# Designing a nanobody against a fungal thioredoxin domain-containing protein

The target is a thioredoxin domain-containing protein from Agaricomycetes: MLGPVCVGSDLPIKVPVKEEAPDQEFKFETLTGKNVIIGVPGAFTGTCTRQIPGYVELYEKFKEKGVKDIYVVAVNDVFVMKAWKDSFGPNAAPLRFIADDKGAFTGALGLLFDASARLGSPRSKRHVLITQDTTVEQVIVEQVASELTVTAADKVLAFV

The starting nanobody, numbered sequentially along its chain: QVQLVETGGGSVQAGDSLTLSCAASERTDNILIVGWYRQVPGKEREPVAALAMLTGTTNYADSVEGRFTISRDNAKNTMYLRMSSLKPEDTAVYYCAALVLLSGDDARLYWGQGTQVTVSS

This is the structural model for those sequences.
Amino acid sequence: MLGPVCVGSDLPIKVPVKEEAPDQEFKFETLTGKNVIIGVPGAFTGTCTRQIPGYVELYEKFKEKGVKDIYVVAVNDVFVMKAWKDSFGPNAAPLRFIADDKGAFTGALGLLFDASARLGSPRSKRHVLITQDTTVEQVIVEQVASELTVTAADKVLAFV
Amino acid sequence: QVQLVETGGGSVQAGDSLTLSCAASERTDNILIVGWYRQVPGKEREPVAALAMLTGTTNYADSVEGRFTISRDNAKNTMYLRMSSLKPEDTAVYYCAALVLLSGDDARLYWGQGTQVTVSS
Repeated sequence: MLGPVCVGSDLPIKVPVKEEAPDQEFKFETLTGKNVIIGVPGAFTGTCTRQIPGYVELYEKFKEKGVKDIYVVAVNDVFVMKAWKDSFGPNAAPLRFIADDKGAFTGALGLLFDASARLGSPRSKRHVLITQDTTVEQVIVEQVASELTVTAADKVLAFV
Repeated sequence: QVQLVETGGGSVQAGDSLTLSCAASERTDNILIVGWYRQVPGKEREPVAALAMLTGTTNYADSVEGRFTISRDNAKNTMYLRMSSLKPEDTAVYYCAALVLLSGDDARLYWGQGTQVTVSS
């Protein structure tokens, strides 16, 4: 991929990420149906932590609109992502929290930004992808990574 | 800094009820979620119940739904977990936790010390 992801792009389906435990690798290569992929600058940051409860509370509404899975992806290790998921309570269980621990998945999308001063490394811009199978059909990116506007759950629900 | 103190644990028989309390040390306007977690020795801590402070929405793990109720008393800055129809499988250390939004775009999860609940068959 030569530059940022756009409508019609394929996901970087062969880039491994982690879910739940460091020995549980995951790849998007078998993704089917309509999916929502939420990229965030970092677990346990204030704006990211404000964003996720809406997706937990509206989860059934997303399912009613045909969404198969909702993924939350951050450039963090899997231990932090698991702890962050659990911090939202039991209703977060159906959401898939994904550690892009090397930043390779987000980097392949062209959605990294230099967060070194605050977060110590490149991190994901705040974004949402809506996919059909492995094809990106909507790209929603915050102009300012620390703001929660177009990527809020109720706004995204209108696009699915 | 928020300090959380759990009370109300103890030993009971299967079918009994027990209420846990979680008192916060000081007023905190920035609490996003308060929850109860439990841990069986040798296993990871798991979420049991949560209360979203902004909406009042409660949610529960499938294993406890219909039996456990989370509630709050704003005047006392205290959260409760009423546990009814207790089963031996509910035996665990129970922790109160609060997900708090801090200044500088930071969030933090604060934990209590834990209280033991033992349910005998």

All structures here are computed, so every effect on binding is a prediction, not a measurement.

## CDR3 and its neighbours

Problem: Step 1 makes Ala50→Met in the nanobody's CDR2, with Leu99→Gly + Gly104→Leu in CDR3. How does it compare with the start?

Solution: It ranks far worse, with no reliable bound structure. Leu99 lay against the target's Phe44, Thr49, Ser87 and Phe88, contacts that glycine cannot replace. Ala50 only grazed the target, while Gly104's backbone hydrogen-bonded to target Arg118. Any of the three mutations could be responsible.

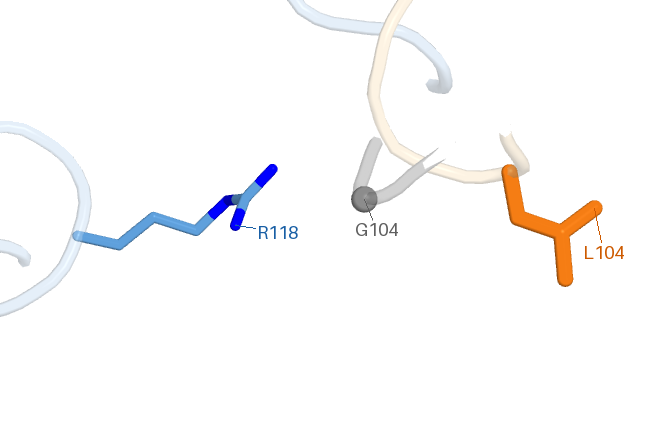
Gly104→Leu laid onto the earlier pose near Arg118, with the old residue gray, the new orange and the target blue. In every panel, a dashed line is a polar contact in that particular model; only those that persist from model to model count as bonds in the text.

Problem: Step 2 tries Leu99→Phe + Ser103→Lys, both in CDR3. What happens?

Solution: Predicted affinity is far lower, and the binding mode is uncertain. Ser103 had no consistent contact, so suspicion falls on the rigid ring crowding Leu99's site, though neither mutation is tested alone.

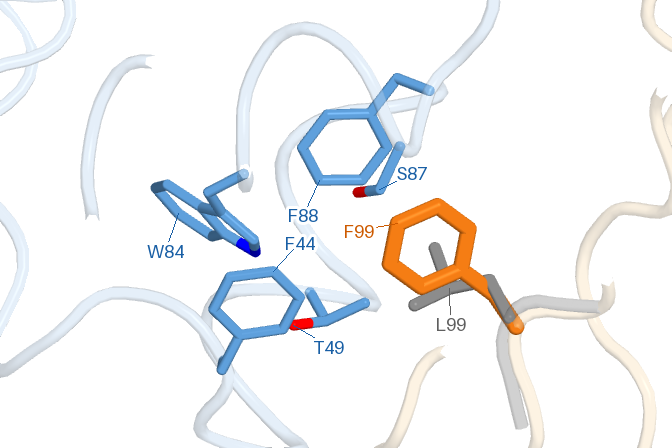
Leu99→Phe laid onto the earlier pose among target Phe44, Thr49, Trp84, Ser87 and Phe88.

Problem: What does Asp105→Ser do in CDR3 in step 3?

Solution: Computed binding drops sharply, leaving no dependable pose. Asp105 hydrogen-bonded to the target's Gly46, Thr47 and Arg118. Serine, shorter and uncharged, probably cannot sustain that network.

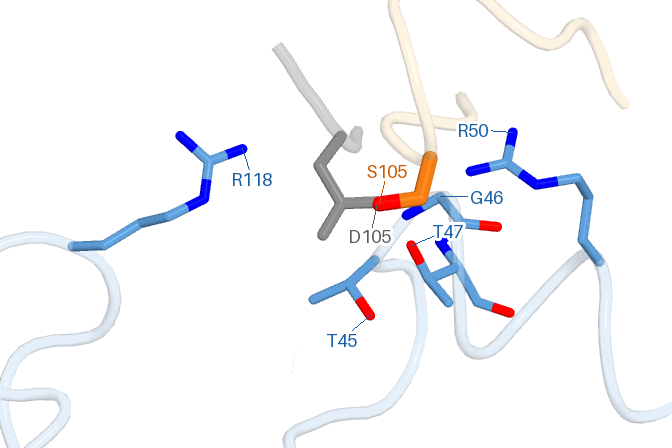
Asp105→Ser laid onto the earlier pose beside target Gly46, Thr47 and Arg118.

Problem: Step 4 places Ala107→Pro in the same loop. How does it fare?

Solution: It ranks far worse and cannot be placed confidently, so the start remains the best design so far. Ala107 shared a backbone hydrogen bond with target Phe44 and touched Thr49. Proline lacks an amide hydrogen and restricts the backbone, which may disrupt this pairing.

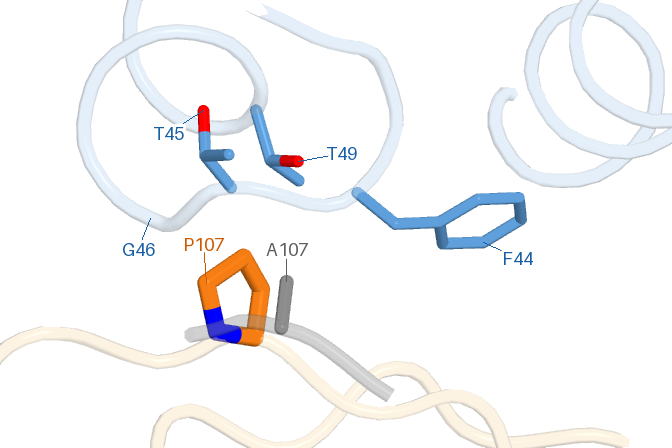
Ala107→Pro laid onto the earlier pose near target Phe44 and Thr49.

## The surface around target Thr49 and Arg50

Problem: Step 5 combines Leu32→Phe in CDR1 with Asp106→Asn in CDR3. Which way does the prediction move?

Solution: Predicted affinity is far higher, and both mutations carry forward. Leu32 rested on target Thr49, whereas Phe32 also covers Arg50 and Pro53, side chains that suit a flat aromatic ring. Nanobody residue 106 only skims the target in either form, making the ring the likelier, though unproven, cause.

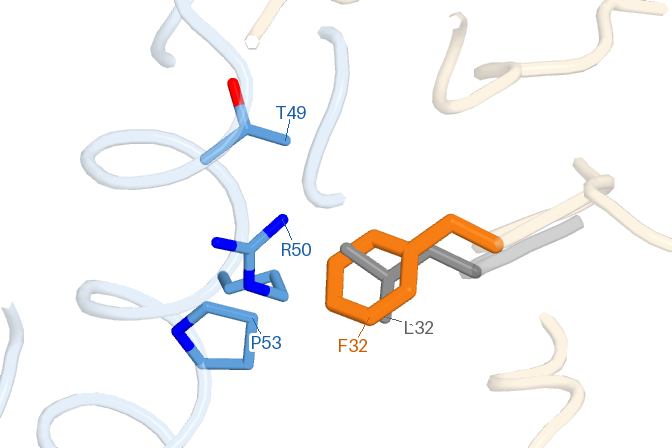
Leu32→Phe beside target Thr49, Arg50 and Pro53.

Problem: Step 6 alters CDR3 with Leu101→Ile + Gly104→Asp + Asn106→Asp. What follows?

Solution: It ranks better and becomes the best design so far. Ile101 keeps leucine's contacts with target Thr49 and Arg50 and adds Gly46. Residue 104 trades its bond to Arg118 for hydrogen bonds to Gly46 and Thr47 and a salt bridge with Arg50. The nanobody's Asp105 releases Gly46 to Ser103 and forms a salt bridge with Arg118, while Asp106 stays peripheral. Pairing each target arginine with an acid plausibly helps, but no single mutation can be credited.

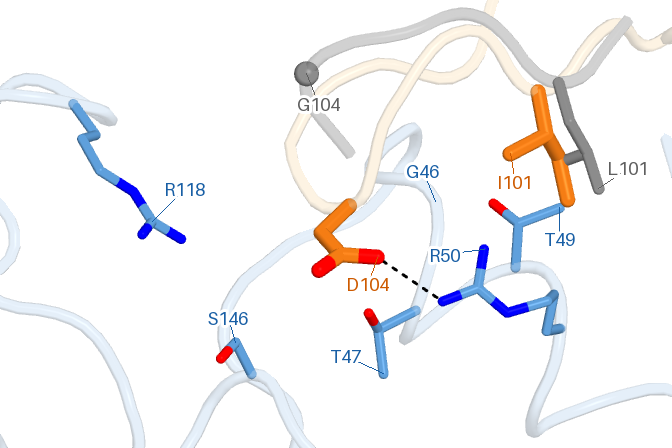
Leu101→Ile + Gly104→Asp near target Gly46, Thr47, Thr49, Arg50 and Arg118.

Problem: In step 7, how does Ile33→Thr in CDR1 fare with Leu99→Ile + Asp104→Tyr?

Solution: Computed binding goes down. Thr33 loses isoleucine's contact with target Phe88, and Ile99 keeps only Ser87 of leucine's partners. Tyr104 retains the backbone bonds and reaches target Ser146, but gives up the Arg50 salt bridge. Both hydrophobic and charged losses may contribute.

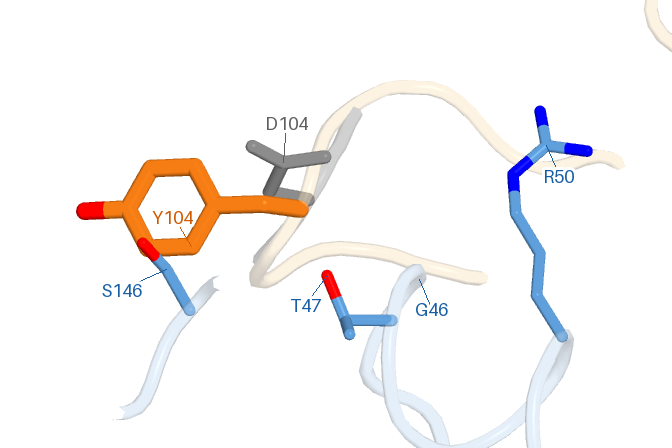
Asp104→Tyr with target Gly46, Thr47, Arg50 and Ser146.

## The CDR2 and CDR1 loops

Problem: Step 8 makes Thr55→Ser in CDR2. What is the effect?

Solution: The ranking is about the same, and the mutation is not kept. Both residues merely brush target Glu57 here, so threonine's extra methyl group appears to matter little.

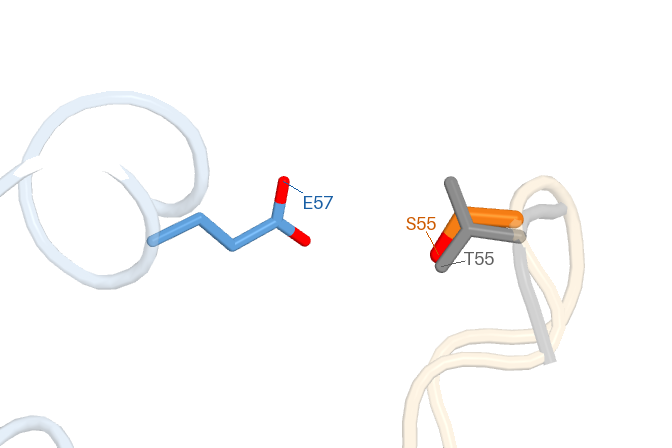
Thr55→Ser near target Glu57.

Problem: Step 9 pairs Phe32→Leu in CDR1 with Asp106→Asn + Ala107→Ser. Where does it rank?

Solution: It ranks worse. Leu32 no longer covers target Arg50, and Asn106 remains marginal. Ser107 adds hydrogen bonds to target Phe44 and Thr49 but loses Thr45, while the nanobody's Leu99 leaves Phe44 and Ser103 loses its bond to Gly46. The new bonds seem insufficient to offset these losses.

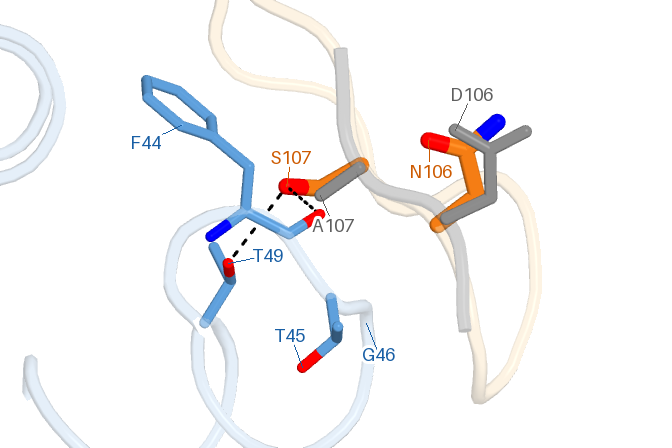
Ala107→Ser + Asp106→Asn beside target Phe44, Thr45, Gly46 and Thr49.

Problem: What comes of Thr28→Asn in CDR1 in step 10?

Solution: Predicted affinity is essentially unchanged, and threonine stays. Neither residue makes a lasting target contact, which likely explains the indifference.

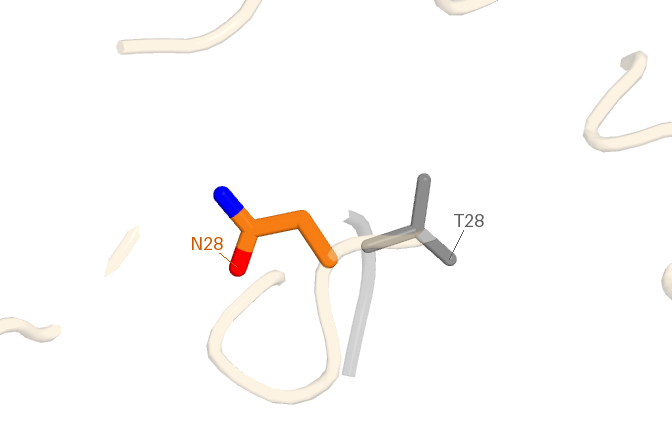
Thr28→Asn, with no target residue close enough to draw.

## Nanobody position 101 and target Arg50

Problem: Step 11 tests Ile101→Met. How does another hydrophobic residue do?

Solution: Computed binding goes down steeply. Methionine touches the same target residues, Gly46, Thr49 and Arg50, but neighbouring contacts vanish: Ser103's bond to Gly46, one Asp104 bond to Thr47, and Ala107's contact with Thr45. A compact, branched side chain may brace the loop better than a long, flexible one.

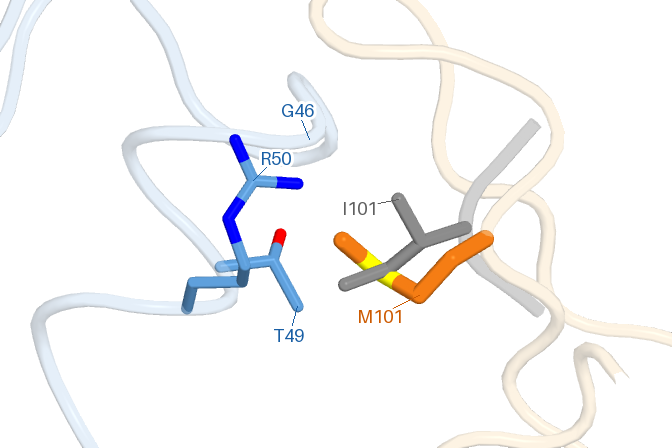
Ile101→Met against target Gly46, Thr49 and Arg50.

Problem: What does step 12 yield with Phe32→Lys + Ile101→Thr?

Solution: The design ranks far worse. Lys32 loses target Thr49 and Pro53 and puts a positive charge beside Arg50. Thr101 is branched but smaller and polar, and no longer reaches Arg50. Together they probably remove too much hydrophobic cover.

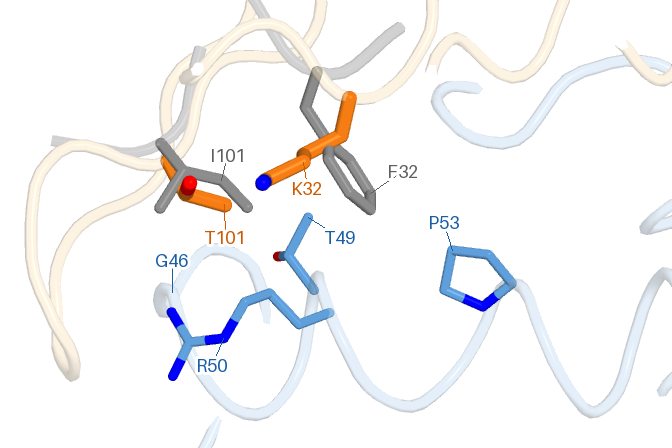
Phe32→Lys + Ile101→Thr around target Gly46, Thr49, Arg50 and Pro53.

Problem: Step 13 introduces Ile101→Glu + Asp104→Glu. What is the result?

Solution: Predicted affinity is much lower, so the step 6 design remains the best design so far. Glu101 forms a salt bridge with target Arg50 but leaves Thr49. Glu104 keeps its backbone bonds while losing its own bridge, and Phe32 slips off target Pro53. The bridge has simply moved, apparently at the cost of hydrophobic contact.

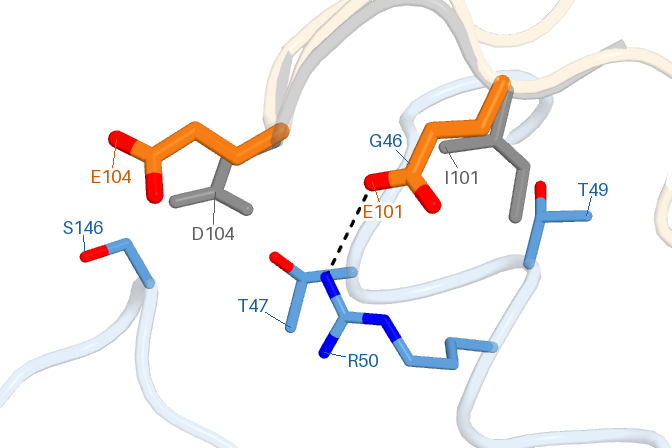
Ile101→Glu + Asp104→Glu near target Gly46, Thr47, Thr49 and Arg50.

## Around target Phe88 and Glu57

Problem: Step 14 brings Ala52→Tyr into CDR2. How does it compare?

Solution: Computed binding goes up, making this the best design so far. Alanine had no stable contact, but tyrosine lies against target Pro53, Val56, Glu57 and Phe88 and hydrogen-bonds to Phe88's backbone. The nanobody's Thr55 and Thr57 also gain bonds to target Glu57. The ring seems to fill unused space and settle the loop.

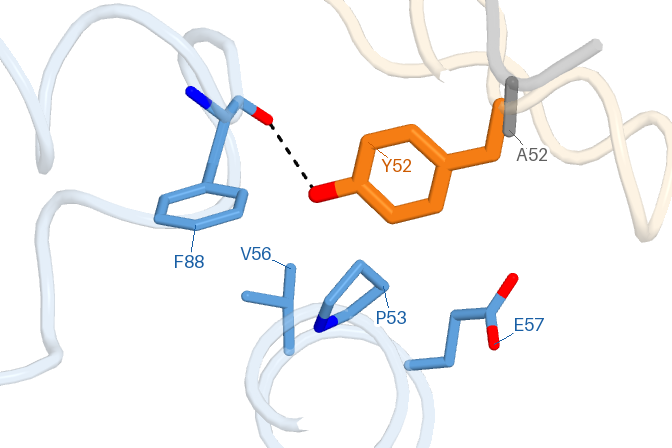
Ala52→Tyr among target Pro53, Val56, Glu57 and Phe88.

Problem: What does Leu99→Tyr do in CDR3 in step 15?

Solution: It ranks far worse. Leucine at this stage contacts target Phe44 and Thr49; tyrosine adds Ser87 and Phe88, plus hydrogen bonds to Thr49 and Trp84. Yet the nanobody's Tyr52 loses its nonpolar contact with Phe88, and Leu109 leaves Ser87. The ring may wedge these neighbours away, consistent with the Phe99 variant.

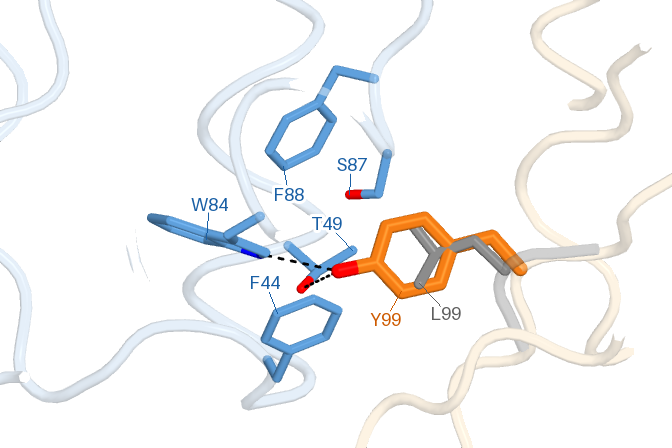
Leu99→Tyr among target Phe44, Thr49, Trp84, Ser87 and Phe88.

Problem: Step 16 joins Thr57→Asn in CDR2 with Ser103→His in CDR3. What changes?

Solution: Computed binding holds about level, and neither mutation is adopted. Asn57 still hydrogen-bonds to target Glu57, though with less surface contact, and His103 keeps the bond to target Gly46. That bond uses only backbone atoms, which may explain the tolerance.

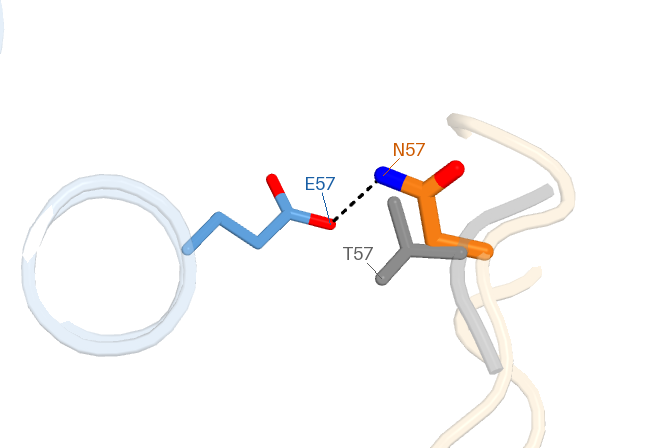
Nanobody Thr57→Asn beside target Glu57.

Problem: How does Thr55→Asn in CDR2 fare in step 17?

Solution: It ranks about the same and is not carried forward. Asparagine preserves the hydrogen bond to target Glu57 but lies less closely against it, and Tyr52 loses target Val56. As with serine, a small polar substitute seems adequate.

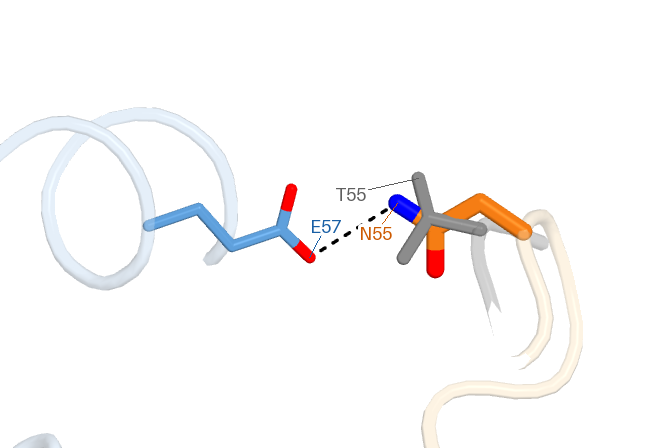
Thr55→Asn beside target Glu57.

## Near target Gly89 and Arg118

Problem: Step 18 combines Ala50→Ile in CDR2 with Asp105→Phe in CDR3. What is the outcome?

Solution: Predicted affinity falls far below that of the best design so far. Phe105 rests against target Arg118 and Ser146 but cannot form aspartate's salt bridge. Ile50 meets target Gly89, which alanine only grazed, while Tyr52 loses contact with Phe88's surface and nanobody Thr57 leaves target Glu57. Lost charge pairing and crowding are both plausible causes.

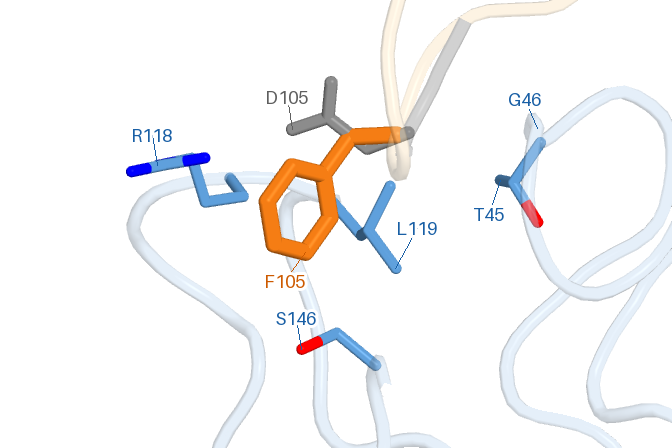
Asp105→Phe near target Arg118, Leu119 and Ser146.

## What this target wants from a binder

The best design overall comes from step 14. It differs from the start by Leu32→Phe + Ala52→Tyr + Leu101→Ile + Gly104→Asp and ranks far better, with a confidently predicted interface.

Its sequence: QVQLVETGGGSVQAGDSLTLSCAASERTDNIFIVGWYRQVPGKEREPVAALYMLTGTTNYADSVEGRFTISRDNAKNTMYLRMSSLKPEDTAVYYCAALVILSDDDARLYWGQGTQVTVSS

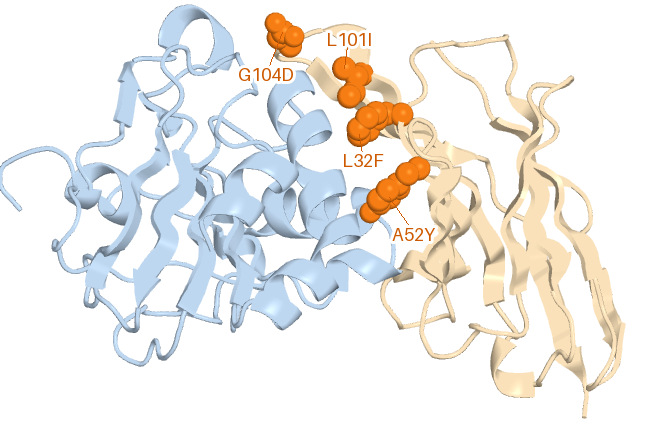
The final complex, with the target pale blue, the nanobody pale orange and the changed side chains as orange spheres.

The predictions favor aromatic rings at nanobody positions 32 and 52: phenylalanine over target Thr49, Arg50 and Pro53, and tyrosine between Pro53, Val56, Glu57 and Phe88. They favor branched hydrophobic residues nearby, with Leu99 against target Phe44 and Thr49, Ile101 against Gly46, Thr49 and Arg50, and Ile33 against Phe88.

In CDR3, they favor Asp104 and Asp105 opposite target Arg50 and Arg118, with Ser103, Asp104 and Ala107 bonding to the target backbone at Phe44, Gly46 and Thr47. Small polar residues suffice at nanobody positions 55 and 57, facing target Glu57. The nanobody's Tyr37, Pro47, Asn59, Ala61 and Leu109 contact the target between Asp86 and Asn91, but were never varied.

Tested alone, tyrosine at nanobody position 99, methionine at 101, serine at 105 and proline at 107 are all strongly disfavored. Combinations that put polar residues at 32, 33 or 101, or larger ones at 50, also rank worse, though the blame is shared. Extra contacts appear to help only when neighbouring residues keep theirs.